# Mutating an antibody Fv against an archaeal DNA polymerase beta subunit

The target is a DNA polymerase beta subunit from Archaea.

Target sequence, possibly a single domain: MIELARSWVSSLGFEVSAFLVGSYARGDFNLWSDVDIVLVSDVFSGNPLKRLENLDPPPGFQVIPLTVSEFRRLVEKRNPLAMEALEHGVVLRDDLRIRGGV

Starting Fv, with heavy and light chains each numbered sequentially: VH: QVQLQESGAGLVKPSETLSLTCGVAGGVMSLYAWSWIRQPPGKGLEWIGEIFRIRRTNYNPSLKSRVTISVDTSKSQFSLKLSSVTAADTAVYYCARPDGILPFIHGPYYWGQGTLVTVSS VL: DIQMTQSPSILSASVGDRVTITCRASQSINTFFAWYQQKPGKAPTLVIYDTTKLQSGVPSRFSGTESGTEFTLTISSLQPDDFATYYCQQSSWTTSTFGQGTKLEIK

A model of the two together, with the target as the first chain:
Amino acid sequence: MIELARSWVSSLGFEVSAFLVGSYARGDFNLWSDVDIVLVSDVFSGNPLKRLENLDPPPGFQVIPLTVSEFRRLVEKRNPLAMEALEHGVVLRDDLRIRGGV
Amino acid sequence: QVQLQESGAGLVKPSETLSLTCGVAGGVMSLYAWSWIRQPPGKGLEWIGEIFRIRRTNYNPSLKSRVTISVDTSKSQFSLKLSSVTAADTAVYYCARPDGILPFIHGPYYWGQGTLVTVSS
Amino acid sequence: DIQMTQSPSILSASVGDRVTITCRASQSINTFFAWYQQKPGKAPTLVIYDTTKLQSGVPSRFSGTESGTEFTLTISSLQPDDFATYYCQQSSWTTSTFGQGTKLEIK
């Protein structure tokens, strides 16, 4: 599951940071559980449909596409999703160096 | 154009299960959170819960033991079940979704018209 | 759980007045606020999301602010269409809570 997520994220043709969250944060390592992937990139717009257009994640993946400013606001508010991505999530890709300077 | 409509029995007996369905037109169910909110006559709004992008449910802690929210993507519907109802559960029930991907940021924006459910012996 | 108190419960005002409605939350961390307007017999309509951002189609006389745990809706010059009941909503990653409501009445 993690390696499939890493492979898919590596195939994305734009600058992005990506973190595996959800099941990992809850301590639930069921191989059949859905996987939450937080994507952070300035490629994303305000339109939710356009953010998900042409991403085409593998079955069972839930993708949460955030702009850099949205991610920063979630961190400022100590939102659990953003804090998990910063502190405990599995780094899949980190072009923006969100975890790289930590 | 996004449209939401509640349906279900308008009268439920005490101790039974309240069951409502929200039909969705003009949206992609897997993209959004889908919420249930209720309002007792003459009173304020109460958030019941949501199902986030077809799999993650969040419930009002005061109702959590009695609430189930589920989705049927093949029918473009999501549902509320509230077990063991009493007169305190009499309310107008609304379904809703946000105008954005993150429900806690954007809040419910598209609302159904609401349906009154009366709990009466 | 985040506790919320909305005040006042009833606000009497005249057209042209500046009015302010306040919600106080038990914490400011992991909280996002929205404000809703509701007219009798109708579903609520979203006015402010993400604490300060004006929803599309809402007149610019509406604004939202935050200071610590205090969240405020302001109408800068009250219009006849603005007499309604207003609710704040606090949302987090896992839960949401509405305020008790403020009925804005004609004086």
């Amino acid at each position: 599951m993690i390696e499939l997520a890493r492979s898919w994220v590596s195939s994305l043709g734009f600058e992005v940071s990506a973190f595996l969250v959800g099941s990992y944060a809850r301590g639930d390592f069921n191989l059949w559980s859905d996987v939450d992937i937080v994507l952070v990139s300035d490629v994303f717009s305000g339109n939710p449909l356009k953010r998900l257009e042409n991403l085409d994640p593998p079955p069972g993946f839930q993708v949460i596409p955030l702009t850099v400013s949205e991610f920063r606001r979630l961190v400022e508010k100590r939102n659990p999703l953003a804090m998990e991505a910063l502190e405990h999530g599995v780094v899949l890709r980190d072009d923006l160096r969100i975890r790289g300077g930590v | 154009q996004v449209q939401l409509q509640e349906s279900g029995a308008g009268l439920v007996k005490p101790s039974e299960t309240l069951s409502l369905t929200c039909g969705v037109a003009g949206g992609v169910m897997s993209l959004y959170a889908w919420s249930w909110i209720r309002q007792p006559p003459g009173k304020g709004l109460e958030w019941i819960g949501e199902i986030f992008r077809i799999r993650r449910t969040n419930y009002n802690p005061s109702l959590k033991s009695r609430v189930t929210i589920s989705v049927d993507t093949s029918k473009s519907q999501f549902s509320l079940k509230l077990s063991s109802v009493t007169a305190a559960d009499t309310a107008v029930y609304y379904c809703a979704r946000p105008d954005g991907i993150l429900p806690f940021i954007h809040g419910p924006y598209y609302w159904g018209q609401g349906t009154l459910v009366t709990v009466s012996s | 759980d985040i506790q919320m108190t909305q005040s006042p419960s009833i606000l009497s005002a005249s057209v042209g007045d500046r009015v302010t409605i306040t919600c106080r939350a038990s914490q400011s961390i992991n909280t996002f606020f929205a404000w809703y307007q509701q007219k009798p017999g109708k579903a609520p309509t979203l006015v402010i999301y993400d604490t300060t951002k004006l929803q599309s189609g809402v007149p610019s006389r509406f604004s939202g602010t935050e200071s610590g745990t205090e969240f405020t809706l302001t109408i800068s010059s009250l219009q006849p269409d603005d007499f309604a009941t207003y609710y704040c909503q606090q949302s987090s990653w896992t839960t949401s809570t509405f305020g008790q409501g403020t009925k804005l009445e004609i004086k």

All structures and binding effects described here are computed, and none is measured.

## 1. Heavy L31A + F104W

In the starting Fv, heavy Leu31 in CDR-H1 rests against target Leu49 and Leu52, and heavy Phe104 in CDR-H3 against target Leu74 and Asn79. After L31A + F104W, the predicted affinity is higher, and this design becomes the template on which further mutations are made.

Ala31 keeps target Leu49 and Trp104 keeps target Leu74. Heavy Arg53 and Leu102 gain packing with target Gln62 and Leu74 respectively. The loops may fit more closely, though this comparison cannot separate the two mutations.

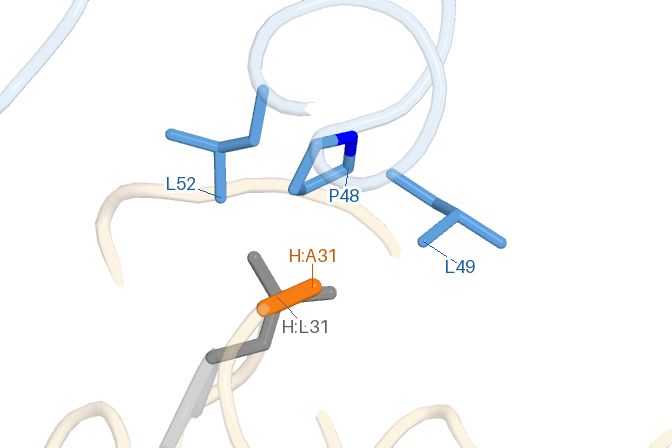
Heavy L31A beside target Pro48, Leu49 and Leu52, with the old side chain gray, the new one orange and target residues blue. Here and below, any dashes link polar atoms that lie close in one sampled model; the discussion ignores those that don't recur across predictions.

## 2. Heavy F52T + light W93M

Heavy Phe52 in CDR-H2 only grazes target Gln62, while light Trp93 in CDR-L3 lies against target Pro80 and Leu81. Carrying F52T + W93M, the binder forms a far weaker predicted interaction than the template, which is retained.

No reliable bound structure emerges. Losing the broad indole surface over two nonpolar residues is a plausible cause, but Phe52 could also support its own loop.

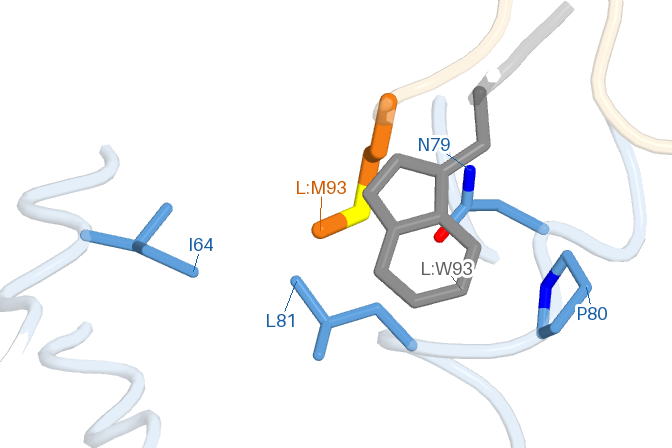
Light W93M near target Ile64, Asn79, Pro80 and Leu81.

## 3. Heavy P98T + I101G

Within CDR-H3, heavy Pro98 has no consistent target contact, whereas heavy Ile101 meets target Pro48 and Pro65. With P98T + I101G, predicted binding weakens sharply, and both mutations are dropped.

The binder cannot be placed with confidence. Glycine removes a hydrophobic side chain, and both substitutions may loosen the loop, so either could be responsible.

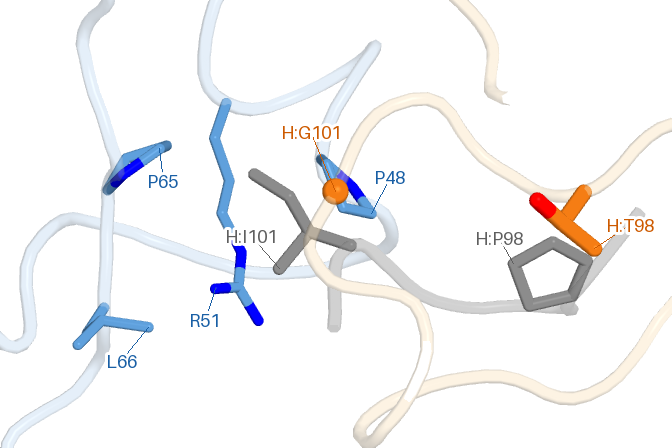
Heavy P98T + I101G with target Pro48, Arg51, Pro65 and Leu66.

## 4. Heavy G100V

Heavy Gly100, also in CDR-H3, makes marginal contact with target Pro48. The G100V variant is predicted to associate less readily than the template and is set aside.

Valine gains no further hold on Pro48. The binder shifts, heavy Arg53 loses its packing with target Gln62, and light Ser28 and Asn30 lose their hydrogen bonds to target Lys77. Glycine may permit a loop shape that a branched side chain disturbs.

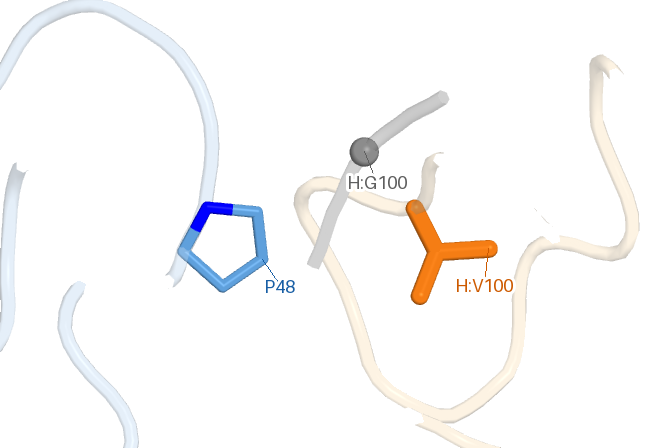
Heavy G100V beside target Pro48.

## 5. Light I29D

In the template, light Ile29 in CDR-L1 only brushes target Lys77. I29D is expected to strengthen the complex, and it joins the template.

Asp29 lies against target Arg78. Although no salt bridge appears, a carboxylate probably suits the positive surroundings of Lys77 and Arg78 better than a hydrocarbon does.

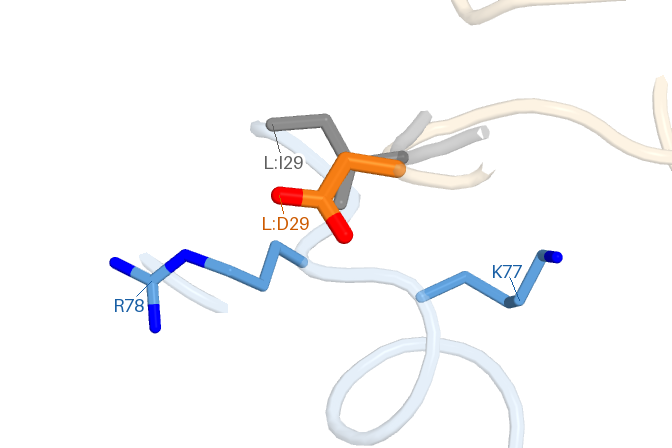
Light I29D beside target Lys77 and Arg78.

## 6. Heavy R55N + R56Y

In CDR-H2, heavy Arg55 skims target Gly60, Phe61 and Gln62, and heavy Arg56 forms a salt bridge with target Asp36. After R55N + R56Y, the computed affinity is much lower, so the template stands.

The modelled placement is too uncertain to assign contacts. Removing two positive charges near target Asp34 and Asp36 may cost electrostatic attraction, but each arginine's share is unknown.

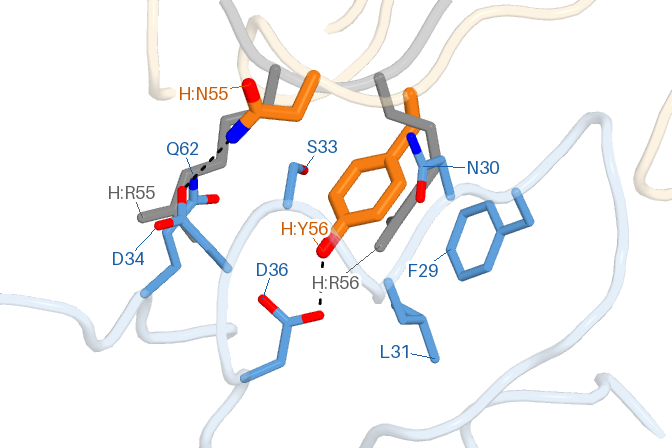
Heavy R55N + R56Y with target residues including Asp34, Asp36 and Gln62.

## 7. Light N30D

Light Asn30 in CDR-L1 shares a backbone-to-backbone hydrogen bond with target Lys77, hydrogen-bonds to target Asn79 and touches target Pro80. Carrying N30D, the binder forms a stronger predicted interaction than the template, and the mutation is carried forward.

Asp30 preserves these contacts and adds packing against Asn79. Its nearly identical shape probably maintains the fit while bringing another negative charge to a basic patch.

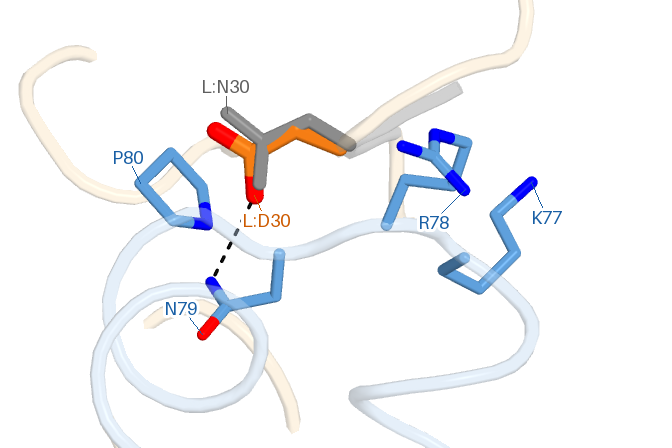
Light N30D with target Lys77, Arg78, Asn79 and Pro80.

## 8. Heavy Y32F + light T51D

Heavy Tyr32 in CDR-H1 rests on target Pro48, and light Thr51 in CDR-L2 just reaches target Arg73. With Y32F + T51D, predicted binding holds roughly steady, and neither mutation is adopted.

Heavy Phe32 contacts target Pro48 and Leu49. Light Asp51 forms salt bridges with target Arg73 and Lys77, and light Lys53 no longer sits near the like-charged Arg73. However, Lys77 loses its hydrogen bond to light Ser28 and its salt bridge to light framework residue Glu66. The gains and losses may cancel.

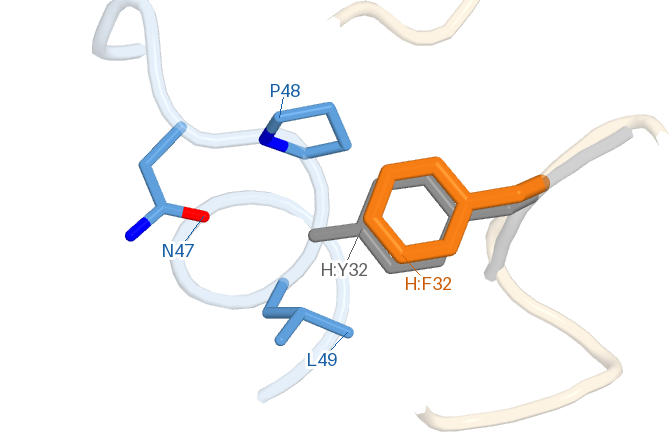
Heavy Y32F beside target Asn47, Pro48 and Leu49.

## 9. Heavy R53Y

Heavy Arg53 in CDR-H2 lies against target Leu52 and Gln62, with a backbone hydrogen bond to Gln62 and a hydrogen bond to the main chain of target Val63. The R53Y variant is predicted to associate less readily than the template, which is kept.

Tyr53 contacts target Gln62 and Ile64 but makes neither hydrogen bond, and heavy Arg55 loses its packing with Gln62. A poorer hold on this target strand probably outweighs a new salt bridge between light Asp29 and target Arg78.

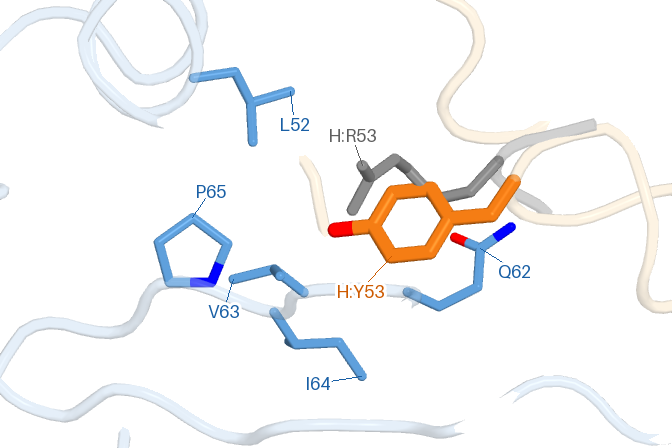
Heavy R53Y with target Leu52 and Gln62 through Pro65.

## 10. Heavy W104F

Heavy Trp104 now touches target Leu74, Asn79 and Leu81, and W104F restores the starting residue. The reversion is expected to leave the complex about as stable, so tryptophan stays.

Phe104 retains Leu74 and Asn79 but not Leu81. Either ring seems sufficient, which suggests that L31A drives the gain in design 1, although the light chain differs between these comparisons.

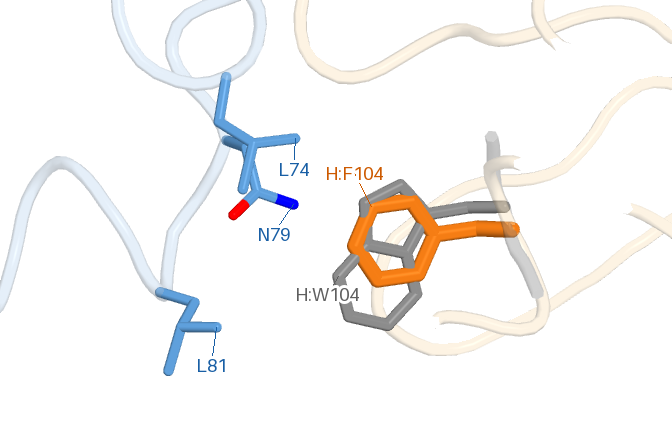
Heavy W104F beside target Leu74, Asn79 and Leu81.

## 11. Light F32L

Light Phe32 in CDR-L1 spans Arg73, Leu74 and Lys77 on a target helix. After F32L, the predicted affinity is far lower, and phenylalanine is retained.

Leu32 reaches only Lys77. Heavy Ala31 and Leu102 lose packing with target Leu49 and Leu74 respectively, and heavy Arg53 loses its hydrogen bond to target Gln62, although light Asp29 gains a salt bridge with target Arg78. Such scattered losses suggest that the flat ring helps seat the whole Fv.

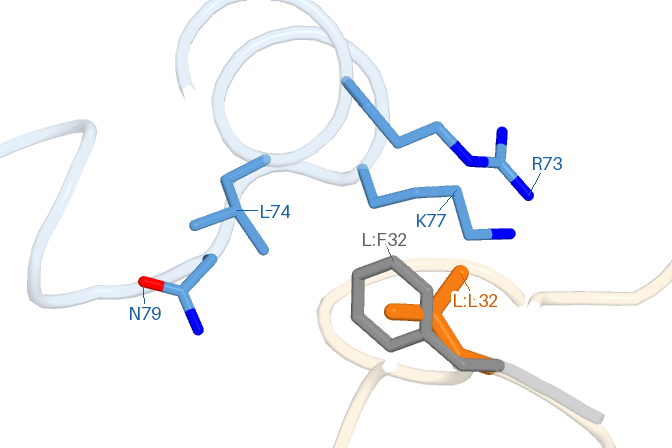
Light F32L with target Arg73, Leu74, Lys77 and Asn79.

## 12. Heavy R55Q + light D30F

Heavy Arg55 now lies against target Asp34 and Gln62, while light Asp30 engages target Lys77, Asn79 and Pro80. Carrying R55Q + D30F, the binder forms a much weaker modelled interaction than the template, and the pair is discarded.

Gln55 keeps only Gln62. Phe30 retains the backbone bond to Lys77 and meets target Arg78, but gives up Asn79 and Pro80. Heavy Trp104 also loses Asn79, and light Asp29 loses Arg78. Each mutation removes a charge complementary to its surroundings, so both may contribute.

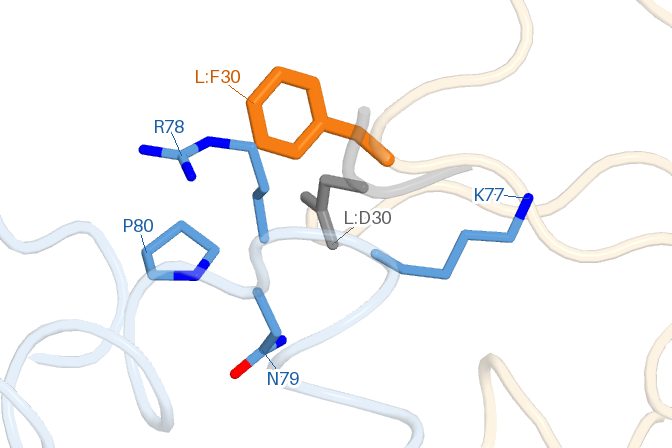
Light D30F with target Lys77, Arg78, Asn79 and Pro80.

## 13. Light F32Y

This mutation adds a hydroxyl to light Phe32, the ring against target Arg73, Leu74 and Lys77. With F32Y, predicted binding stays about level, and the template is unchanged.

Tyr32 keeps only Lys77, and heavy Trp104 loses target Leu81. Leucine at light position 32 keeps the same lone partner yet fares far worse, so these direct contacts do not explain the difference. Aromatic shape may be what matters.

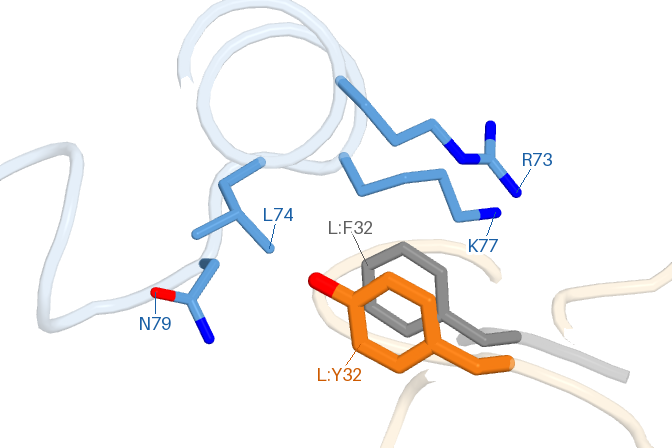
Light F32Y with target Arg73, Leu74, Lys77 and Asn79.

## 14. Heavy R53Y + light T51D

Two earlier mutations are combined, replacing heavy Arg53, which holds target Leu52, Gln62 and Val63, and light Thr51, at the edge of target Arg73. The variant is predicted to associate about as readily as the template and does not replace it.

Tyr53 now touches Leu52 and hydrogen-bonds to the Val63 backbone. Heavy Ile54 gains target Gln62 and Ile64, and heavy Ile101 gains target Arg51. Light Asp51 again bridges target Arg73 and Lys77, with the same changes at light Ser28, Lys53 and Glu66 as in design 8. Comparison with design 9 suggests that T51D offsets the cost of R53Y, perhaps through charge pairing and an adjusted fit.

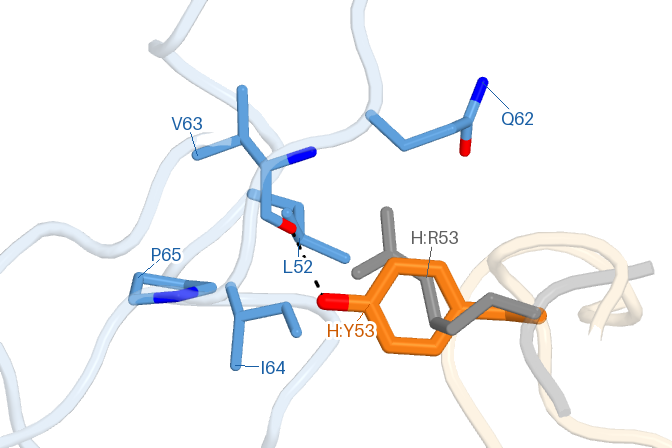
Heavy R53Y in the double mutant, with target Leu52 and Gln62 through Pro65.

## 15. Heavy I101W

Heavy Ile101 in CDR-H3 sits against target Pro48 and Pro65. I101W is expected to weaken the complex and is not adopted.

Trp101 keeps both prolines and adds target Leu52, while light Lys53 is no longer close to target Arg73. These apparently helpful changes do not explain the outcome; the bulky ring may strain the loop.

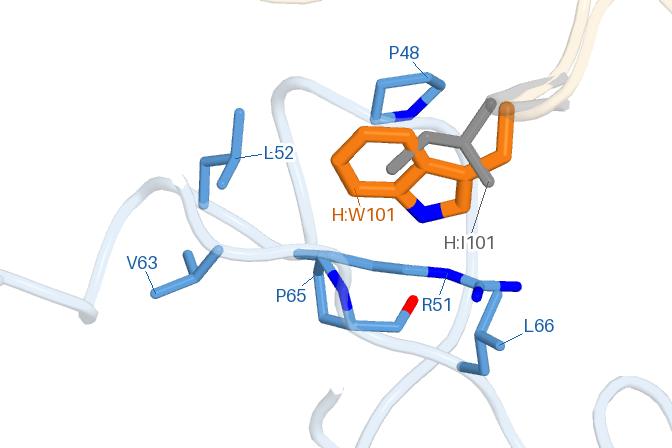
Heavy I101W with target residues including Pro48, Leu52 and Pro65.

## The resulting Fv and what the predictions favor

The best design is design 7, carrying heavy L31A + F104W and light I29D + N30D. Its predicted binding is far better than that of the starting Fv, and its interface is modelled with moderate confidence.

Final sequence: VH: QVQLQESGAGLVKPSETLSLTCGVAGGVMSAYAWSWIRQPPGKGLEWIGEIFRIRRTNYNPSLKSRVTISVDTSKSQFSLKLSSVTAADTAVYYCARPDGILPWIHGPYYWGQGTLVTVSS VL: DIQMTQSPSILSASVGDRVTITCRASQSDDTFFAWYQQKPGKAPTLVIYDTTKLQSGVPSRFSGTESGTEFTLTISSLQPDDFATYYCQQSSWTTSTFGQGTKLEIK

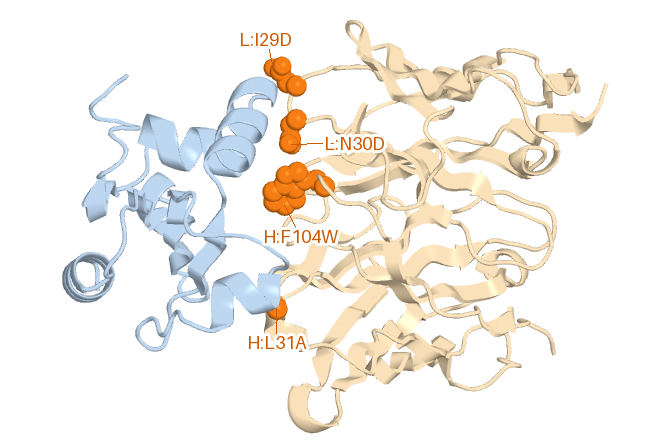
The final complex, with the target pale blue, the binder pale orange and side chains that differ from the start as orange spheres.

On the light chain, the predictions favor aspartates at positions 29 and 30 beside target Lys77 to Pro80, and phenylalanine or tyrosine at 32 against the neighboring helix. A further aspartate at 51 trades new salt bridges for existing bonds and gives no net gain over the template in either pairing.

On the heavy chain, they favor glycine at 100, isoleucine at 101 against target Pro48 and Pro65, and tryptophan or phenylalanine at 104 against target Leu74. Arginine at 53 suits the strand at target Gln62 and Val63, and alanine is probably preferable to leucine at 31. Heavy Phe52, Arg55, Arg56 and Pro98 and light Trp93 seem worth keeping, although the evidence comes only from paired mutations.

The predictions argue against extra bulk at heavy 100 or 101, loss of the ring at light 32, and removal of charges that complement the target. Added contacts alone do not guarantee stronger predicted binding.